Designing a nanobody against DofA

An arginine stands out from a helix of DofA, a protein from Archangiaceae, with a leucine, a methionine and a glutamate along the same helix and a strand lying nearby. This surface is the target for our nanobody. All structures and outcomes here are computed, so each verdict reflects a prediction about the interface and no measurement of affinity.

The target sequence is: MFATATTTTTIPVAPPNFKTALINRVFFIRWEQPPSPQEIQLVTMRFRESYEAHRQQLCVVIVTGAKARVPNGDQRKALFKMLEDHRKYICELHLLMEGNELQHNLQRIIASAQLIVTRIYDSNYARLHKAPEDIAPFLTSRLKADGHRIIHDARLLGVFH

The starting nanobody is: EVQLVESGGGLVQPGGSLTLSCAASGSVSRIYNMAWYRQAPGKKRELVAEINRGGSAVYMDSVKGRFTISRDNAKNSVYLQMNSLRAEDTAVYYCAANVSLRGAGPMDHWGQGTLVTVSS

In silico complex, binder last:
């Protein structure tokens, strides 16, 4: 019997600065560095598509990678505008900054995020977390779903490290 | 399960125009987003434009105002109209599609690519 040899050559795609995933009604965004305006537009487009797939509010989880630079003023304004433009489509907002708490850049990013969570939003809507597993009970309560499975699946997809 | 076939590449002079086409076949009813990527010699593949089912599009900054992505949902096809072409637009252009919103990566399916050369 003759074997047919087929060769498929796939050219690697440059790693993106961001990843998105939709699991249940949870939209995950992971940034390695503060996003560009183009990247915010792409994430927004994917969020809106995800909302249309459910036609219900989505929980949003935003993960910042451990090596992220501190966002500048324009980058912070753009990220906040993205969140405010979509506020009515989001049931809960969960923020997670990966990395060592002793890192000075991480401390500054956390301080900025904490200010947004406490001064602009309220704790029933937005929360800052230290670990992905801390998010799971909120998802379970909000979605009546297995929040730990959702977080596990997100990790397998590379949302968390 | 989804196959993507690009066409329309070729040699064009600076300032010229070219239209790339990509037809999807197979399990096409589940395609959400379609995109064009490009890879110049010695560089990594980069996103040029992405379009959702509703026709909303995002462009890389260097092509805004010159390139237009569009799609025909009935034909499961995506197009890239490239105007005011420059030498730096020379690359292999790849069509891509997502069939699942669950994936964490940029795109699920890729075409074989079509070469665009911008040269005097």

Numbering runs sequentially along each chain, with no antibody scheme. The arginine is the target's Arg46, which starts in a salt bridge with the nanobody's Glu50. Of the nanobody's binding loops, CDR1 and CDR2 face the helix, while CDR3 reaches the strand. Each variant makes one or two swaps in the template, meaning the best nanobody so far.

We begin with Val58 to Asp and Arg102 to Gly, and predicted binding is weaker. In the template, Val58 of CDR2 rests against the target's Gln41, Leu42 and Met45, while Arg102 of CDR3 forms a salt bridge with the target's Asp153. The variant cannot be placed reliably, so its contacts are unknown. A charge beside a greasy patch could be costly, as could losing the arginine, but the two effects cannot be separated.

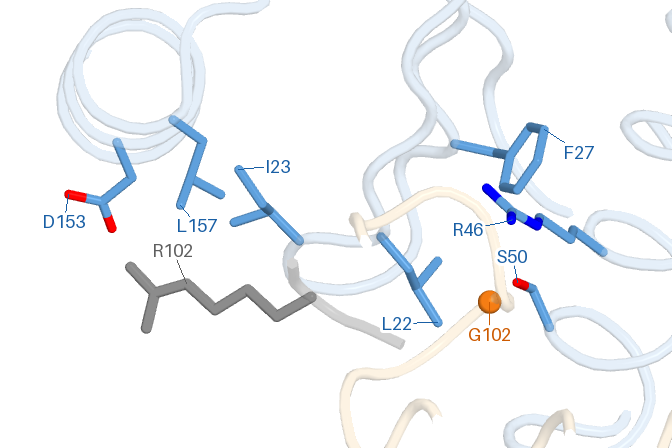
Arg102 to Gly is laid onto the template's pose, with the old side chain gray, the new residue orange, and target residues including Leu22, Asp153 and Leu157 blue. These views use one predicted model apiece and draw its polar contacts as dashes; the description keeps to bonds found in a majority of the models.

Glu50 to Asp is expected to hurt. Besides pairing with the target's Arg46, this CDR2 glutamate lies along the target's Leu42 and Met45. Aspartate keeps the charge but is one carbon shorter, and no convincing complex emerges with it. Reach probably matters here as well as charge.

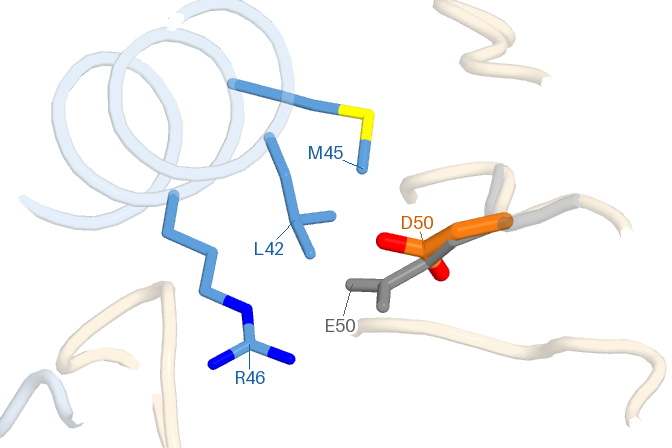
Glu50 to Asp is overlaid on the template's pose beside the target's Leu42, Met45 and Arg46.

With Leu101 to Tyr, in CDR3, computed binding goes down. The leucine nestles against the target's Leu22 and Glu49, and its backbone hydrogen bonds to that of Leu22. The tyrosine variant has no dependable placement, perhaps because a larger, rigid ring fits poorly where the backbones must approach closely.

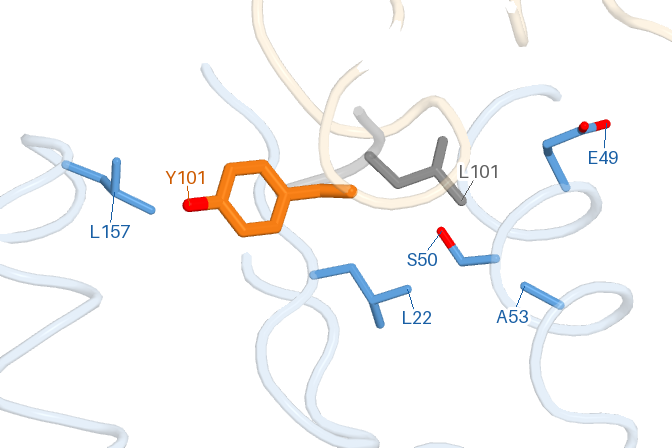
Leu101 to Tyr is set on the template's pose among the target's Leu22, Glu49, Ser50 and Ala53.

Tyr32 to Asn is predicted to be harmful. The CDR1 tyrosine leans on the target's Glu49, and without it the nanobody's position becomes uncertain. A small amide likely cannot replace the broad surface of the ring.

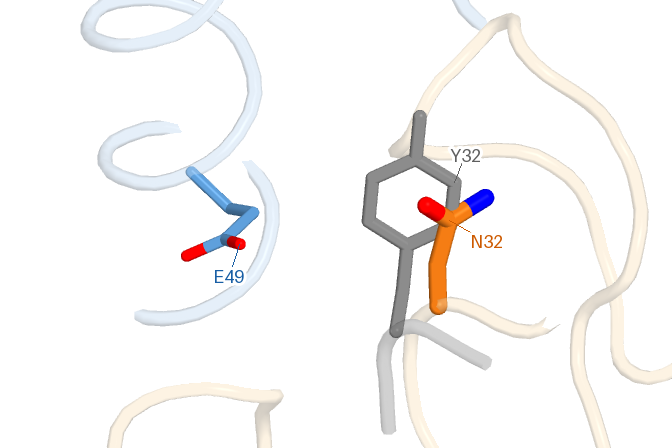
Tyr32 to Asn appears beside the target's Glu49.

Asn52 to Phe is expected to reduce affinity. This CDR2 asparagine sits against the target's Met45. Aromatic rings often pack well with methionine, yet this variant finds no trustworthy pose, which suggests too little room for a ring.

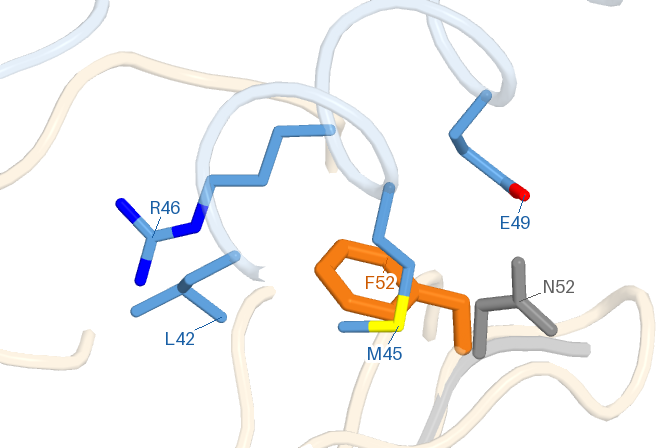
Asn52 to Phe is laid onto the template's pose near the target's Leu42, Met45, Arg46 and Glu49.

Combining Asn52 to Leu with Gly103 to Leu makes predicted binding weaker. In the template, Asn52 meets the target's Met45, and Gly103 of CDR3 only grazes the target's Thr20 and Ala21. The new complex is too uncertain to read. Crowding at position 52 would agree with the phenylalanine result, though either leucine could be responsible.

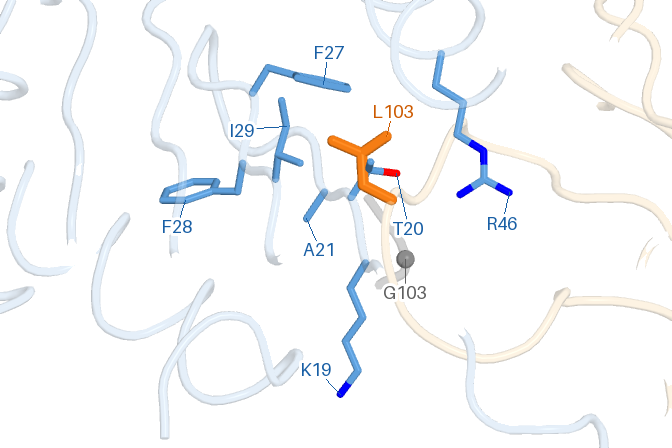
Gly103 to Leu is overlaid on the template's pose, with the target's Thr20, Ala21 and Arg46 among its neighbors.

Tyr32 to Lys together with Gly103 to Leu is expected to hurt. Lysine could in principle pair with the target's Glu49, which the tyrosine touches, but there is no reliable pose to show this. Losing the ring and adding bulk near the target's strand are both plausible costs. The starting nanobody is still the template.

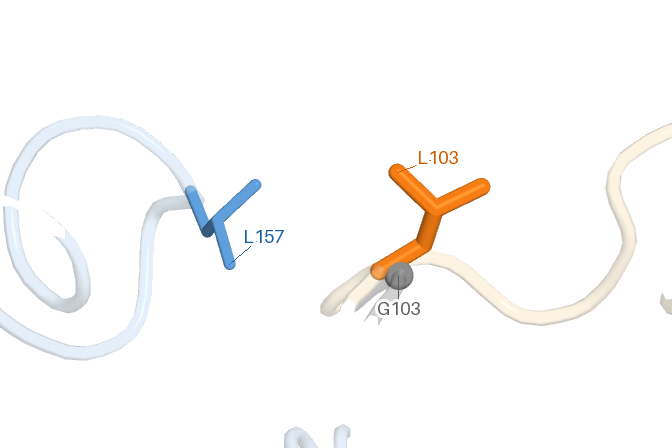
Gly103 to Leu is shown with the target's Leu157.

With Asn52 to Gly and Arg102 to Gln, computed binding goes up. Both positions actually lose contact: Gly52 only brushes the target's Met45 and Glu49, and Gln102 gives up the salt bridge to the target's Asp153 for faint contact with its Ala21, Leu22 and Leu157. However, the nanobody's Arg53 gains a backbone hydrogen bond to the target's Glu49. Glycine may let CDR2 settle against the helix, consistent with the results for bulkier residues at 52, although neither swap is isolated. Both enter the template.

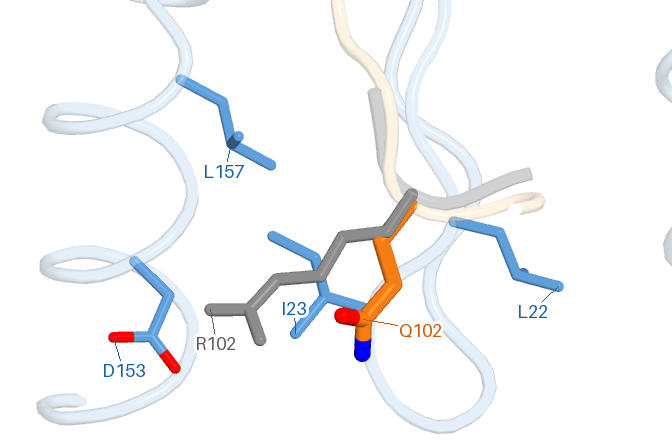
Arg102 to Gln is shown among the target's Leu22, Ile23, Asp153 and Leu157.

Asn98 to Ser, in CDR3, is predicted to be harmful. The asparagine makes only glancing contact with the target's Arg46, yet the serine variant cannot be positioned with confidence. The contacts do not explain this result.

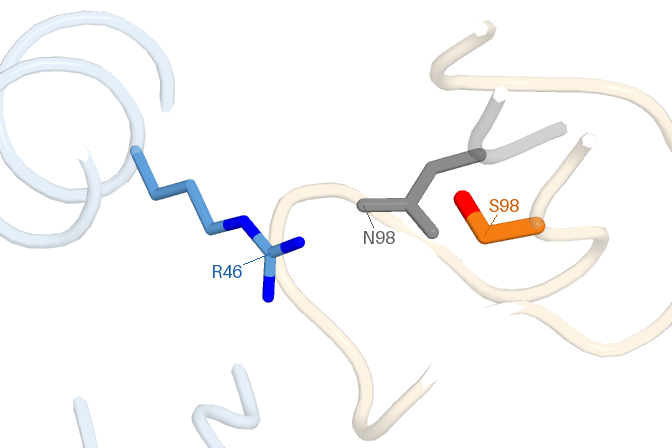
Asn98 to Ser appears near the target's Arg46.

Predicted binding is much weaker after Asn33 to Lys and Leu101 to Phe. Asn33 of CDR1 lies at the fringe of the target's Met45, Arg46 and Glu49, while Leu101 holds the target's Leu22 by backbone and side chain. No credible pose remains. The target's arginine may repel the lysine, and phenylalanine may fit as awkwardly as tyrosine seems to, but their shares are unknown.

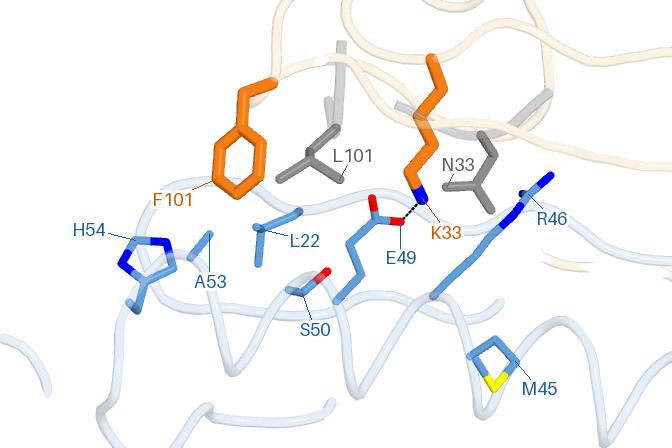
Leu101 to Phe and Asn33 to Lys are drawn with target residues including Leu22, Met45, Arg46 and Glu49.

Gly54 to Ser is expected to enhance affinity. The CDR2 glycine scarcely reaches the target's Glu49, whereas serine hydrogen bonds to it. A small hydroxyl is a natural partner for a carboxylate, and the bond apparently outweighs a lost contact between the nanobody's framework Lys44 and the target's Ala14. Ser54 is carried forward.

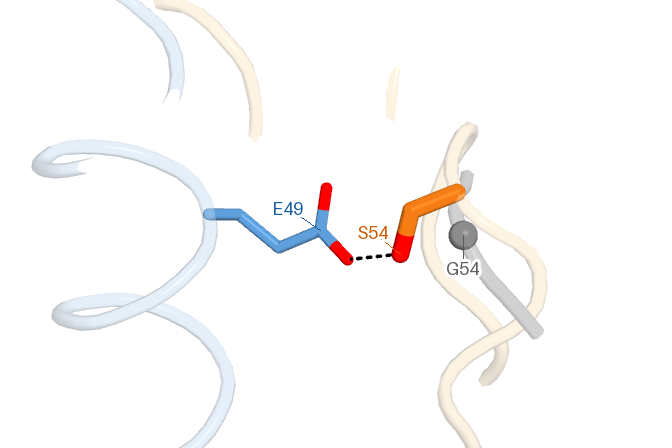
Gly54 to Ser is shown next to the target's Glu49.

Gln102 to Arg with Gly103 to Asn makes predicted binding much stronger. Beforehand, Gln102 rests on the target's Leu22 and Gly103 just skims its Arg46. Now the pose shifts. Arg102 recovers the salt bridge with the target's Asp153 and bonds backbone to backbone with its Leu22, Asn103 hydrogen bonds to the target's Arg46, and the nanobody's Ala104 pairs its backbone with the target's Thr20. In exchange, Ser54 loses its bond to the target's Glu49, and Val58 leaves the target's Met45. Closer pairing of CDR3 with the strand, backed by polar side chains, probably explains the gain, though neither swap can claim it alone. This variant becomes the template.

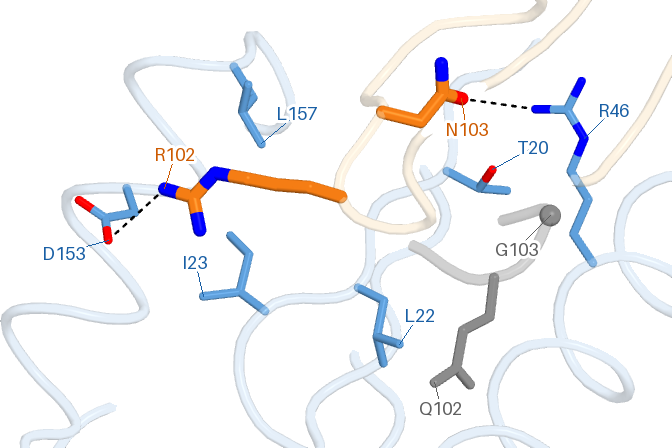
Gln102 to Arg and Gly103 to Asn are shown with the old nanobody laid onto the new pose, near the target's Thr20, Leu22, Arg46 and Asp153.

With Ala104 to Gly and Gly105 to Leu, computed binding goes down sharply. Gly104 keeps the backbone bond to the target's Thr20 but loses alanine's contact with its Leu157. Leu105 trades glycine's backbone bond to the target's Arg46 for packing against its Phe18 and Arg46 and a backbone bond to its Thr20. Ser54 and Val58 regain their earlier contacts, but Leu101 loses its backbone bond to the target's Leu22, and Asn103 and Pro106 lose their bonds to its Arg46. The new packing seems a poor exchange for that network.

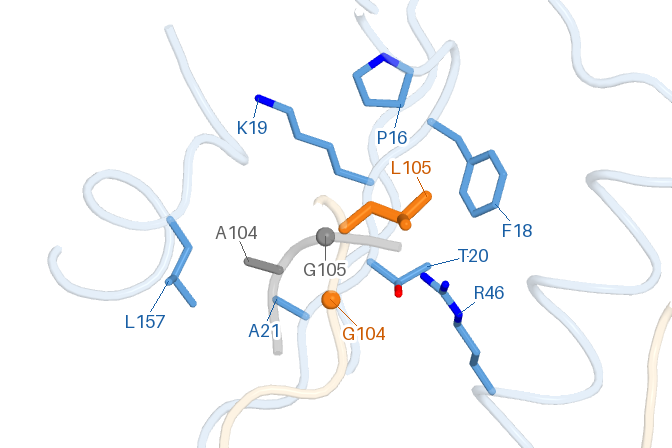
Gly105 to Leu and Ala104 to Gly appear among target residues including Phe18, Thr20, Arg46 and Leu157.

Tyr59 to Phe plus Gly105 to Tyr is expected to reduce affinity. Position 59 in CDR2 goes from a light touch on the target's Gln38 to a backbone hydrogen bond. Tyr105 spreads over the target's Pro16, Phe18, Lys19 and Arg46, with a backbone bond to Lys19, and Asn103 replaces Ala104 against the target's Leu157. The target's Arg46 gains a bond from Ala104 but loses those from positions 103, 105 and 106. As with leucine, bulk at 105 may disturb the loop around the arginine, although the accompanying swap leaves room for doubt.

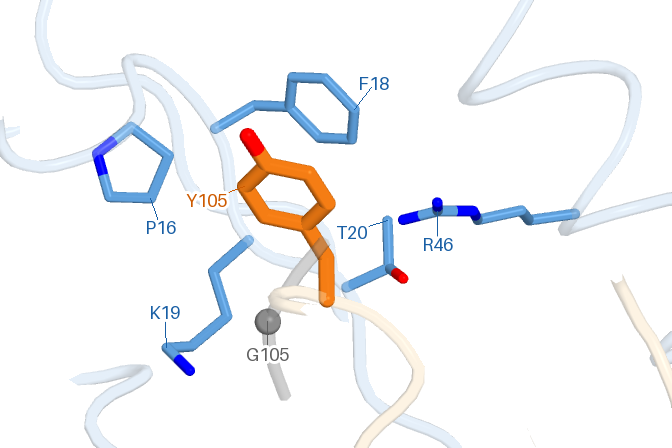
Gly105 to Tyr is drawn with the target's Pro16, Phe18, Lys19, Thr20 and Arg46.

Ala104 to His is predicted to be very harmful. Histidine keeps the backbone pairing with the target's Thr20 and adds packing and hydrogen bonding with its Thr20 and Arg46, while giving up its Leu157. The pose shifts, restoring the Ser54 and Val58 contacts and bringing the nanobody's framework Tyr94 against the target's Ile11. Meanwhile, Leu101 loses its backbone bond to the target's Leu22, and Asn103 and Gly105 lose their bonds to its Arg46. The larger residue appears to gain its own contacts at the expense of the rest of the loop.

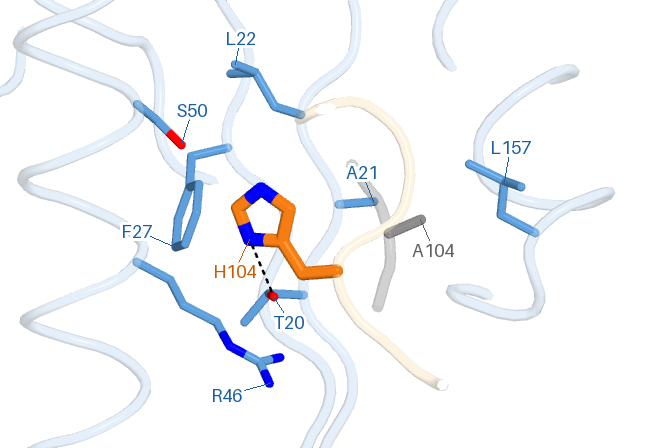
Ala104 to His is shown amid target residues including Thr20, Leu22, Arg46 and Leu157.

After Glu50 to Tyr and Ile51 to Met, predicted binding is far weaker. Tyr50 still lies against the target's Leu42 and Met45 but cannot form the salt bridge with its Arg46. Ile51 hardly meets the target's Met45, and Met51 makes no consistent contact. Asn33 gains a hydrogen bond to the target's Glu49, and Val58 returns to its Met45, without making up the difference. The missing salt bridge is the likeliest cause, though the swap at 51 may contribute.

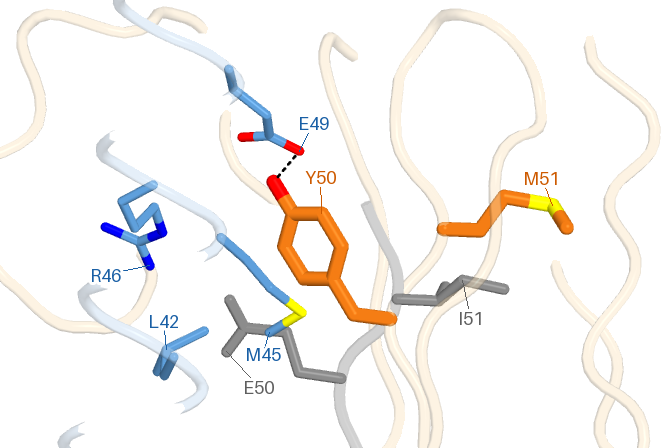
Glu50 to Tyr and Ile51 to Met appear beside the target's Leu42, Met45, Arg46 and Glu49.

The best design overall carries Asn52 to Gly, Gly54 to Ser and Gly103 to Asn, with the original Arg102 restored. Its interface is modelled with confidence, and its predicted binding is much stronger than that of the starting nanobody.

Its sequence is: EVQLVESGGGLVQPGGSLTLSCAASGSVSRIYNMAWYRQAPGKKRELVAEIGRSGSAVYMDSVKGRFTISRDNAKNSVYLQMNSLRAEDTAVYYCAANVSLRNAGPMDHWGQGTLVTVSS

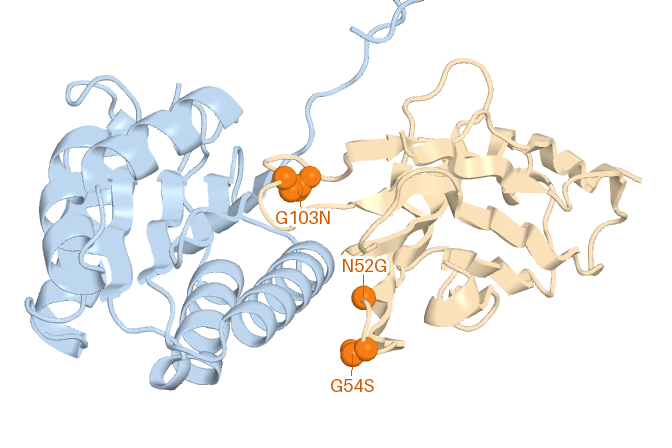
The whole final complex shows the target in pale blue and the nanobody in pale orange, with side chains that differ from the start as orange spheres.

The predictions favor a binder that surrounds the target's Arg46 with polar partners: a glutamate at 50 long enough for a salt bridge, an asparagine at 103, and backbone bonds from Gly105 and Pro106. They also favor a CDR3 whose backbone pairs with the target's Thr20 and Leu22, with leucine at 101, a small alanine at 104 against the target's Leu157, and arginine at 102 reaching its Asp153. Along the helix, the nanobody's nonpolar Leu47 and Val58 cover the target's Leu42, and the preferred designs keep Tyr32 and Asn98, with glycine at 52 and serine at 54, although the serine's hydrogen bond does not persist in the final pose.

The predictions argue against shortening the acid at 50, placing rings at 52 or 101, and putting histidine at 104. With less certainty, because those swaps come in pairs, they also disfavor a neutral residue at 50, a charge at 33 or 58, leucine at 103 and bulk at 105. Extra contact is not expected to help when it costs the bonds to the target's arginine and strand.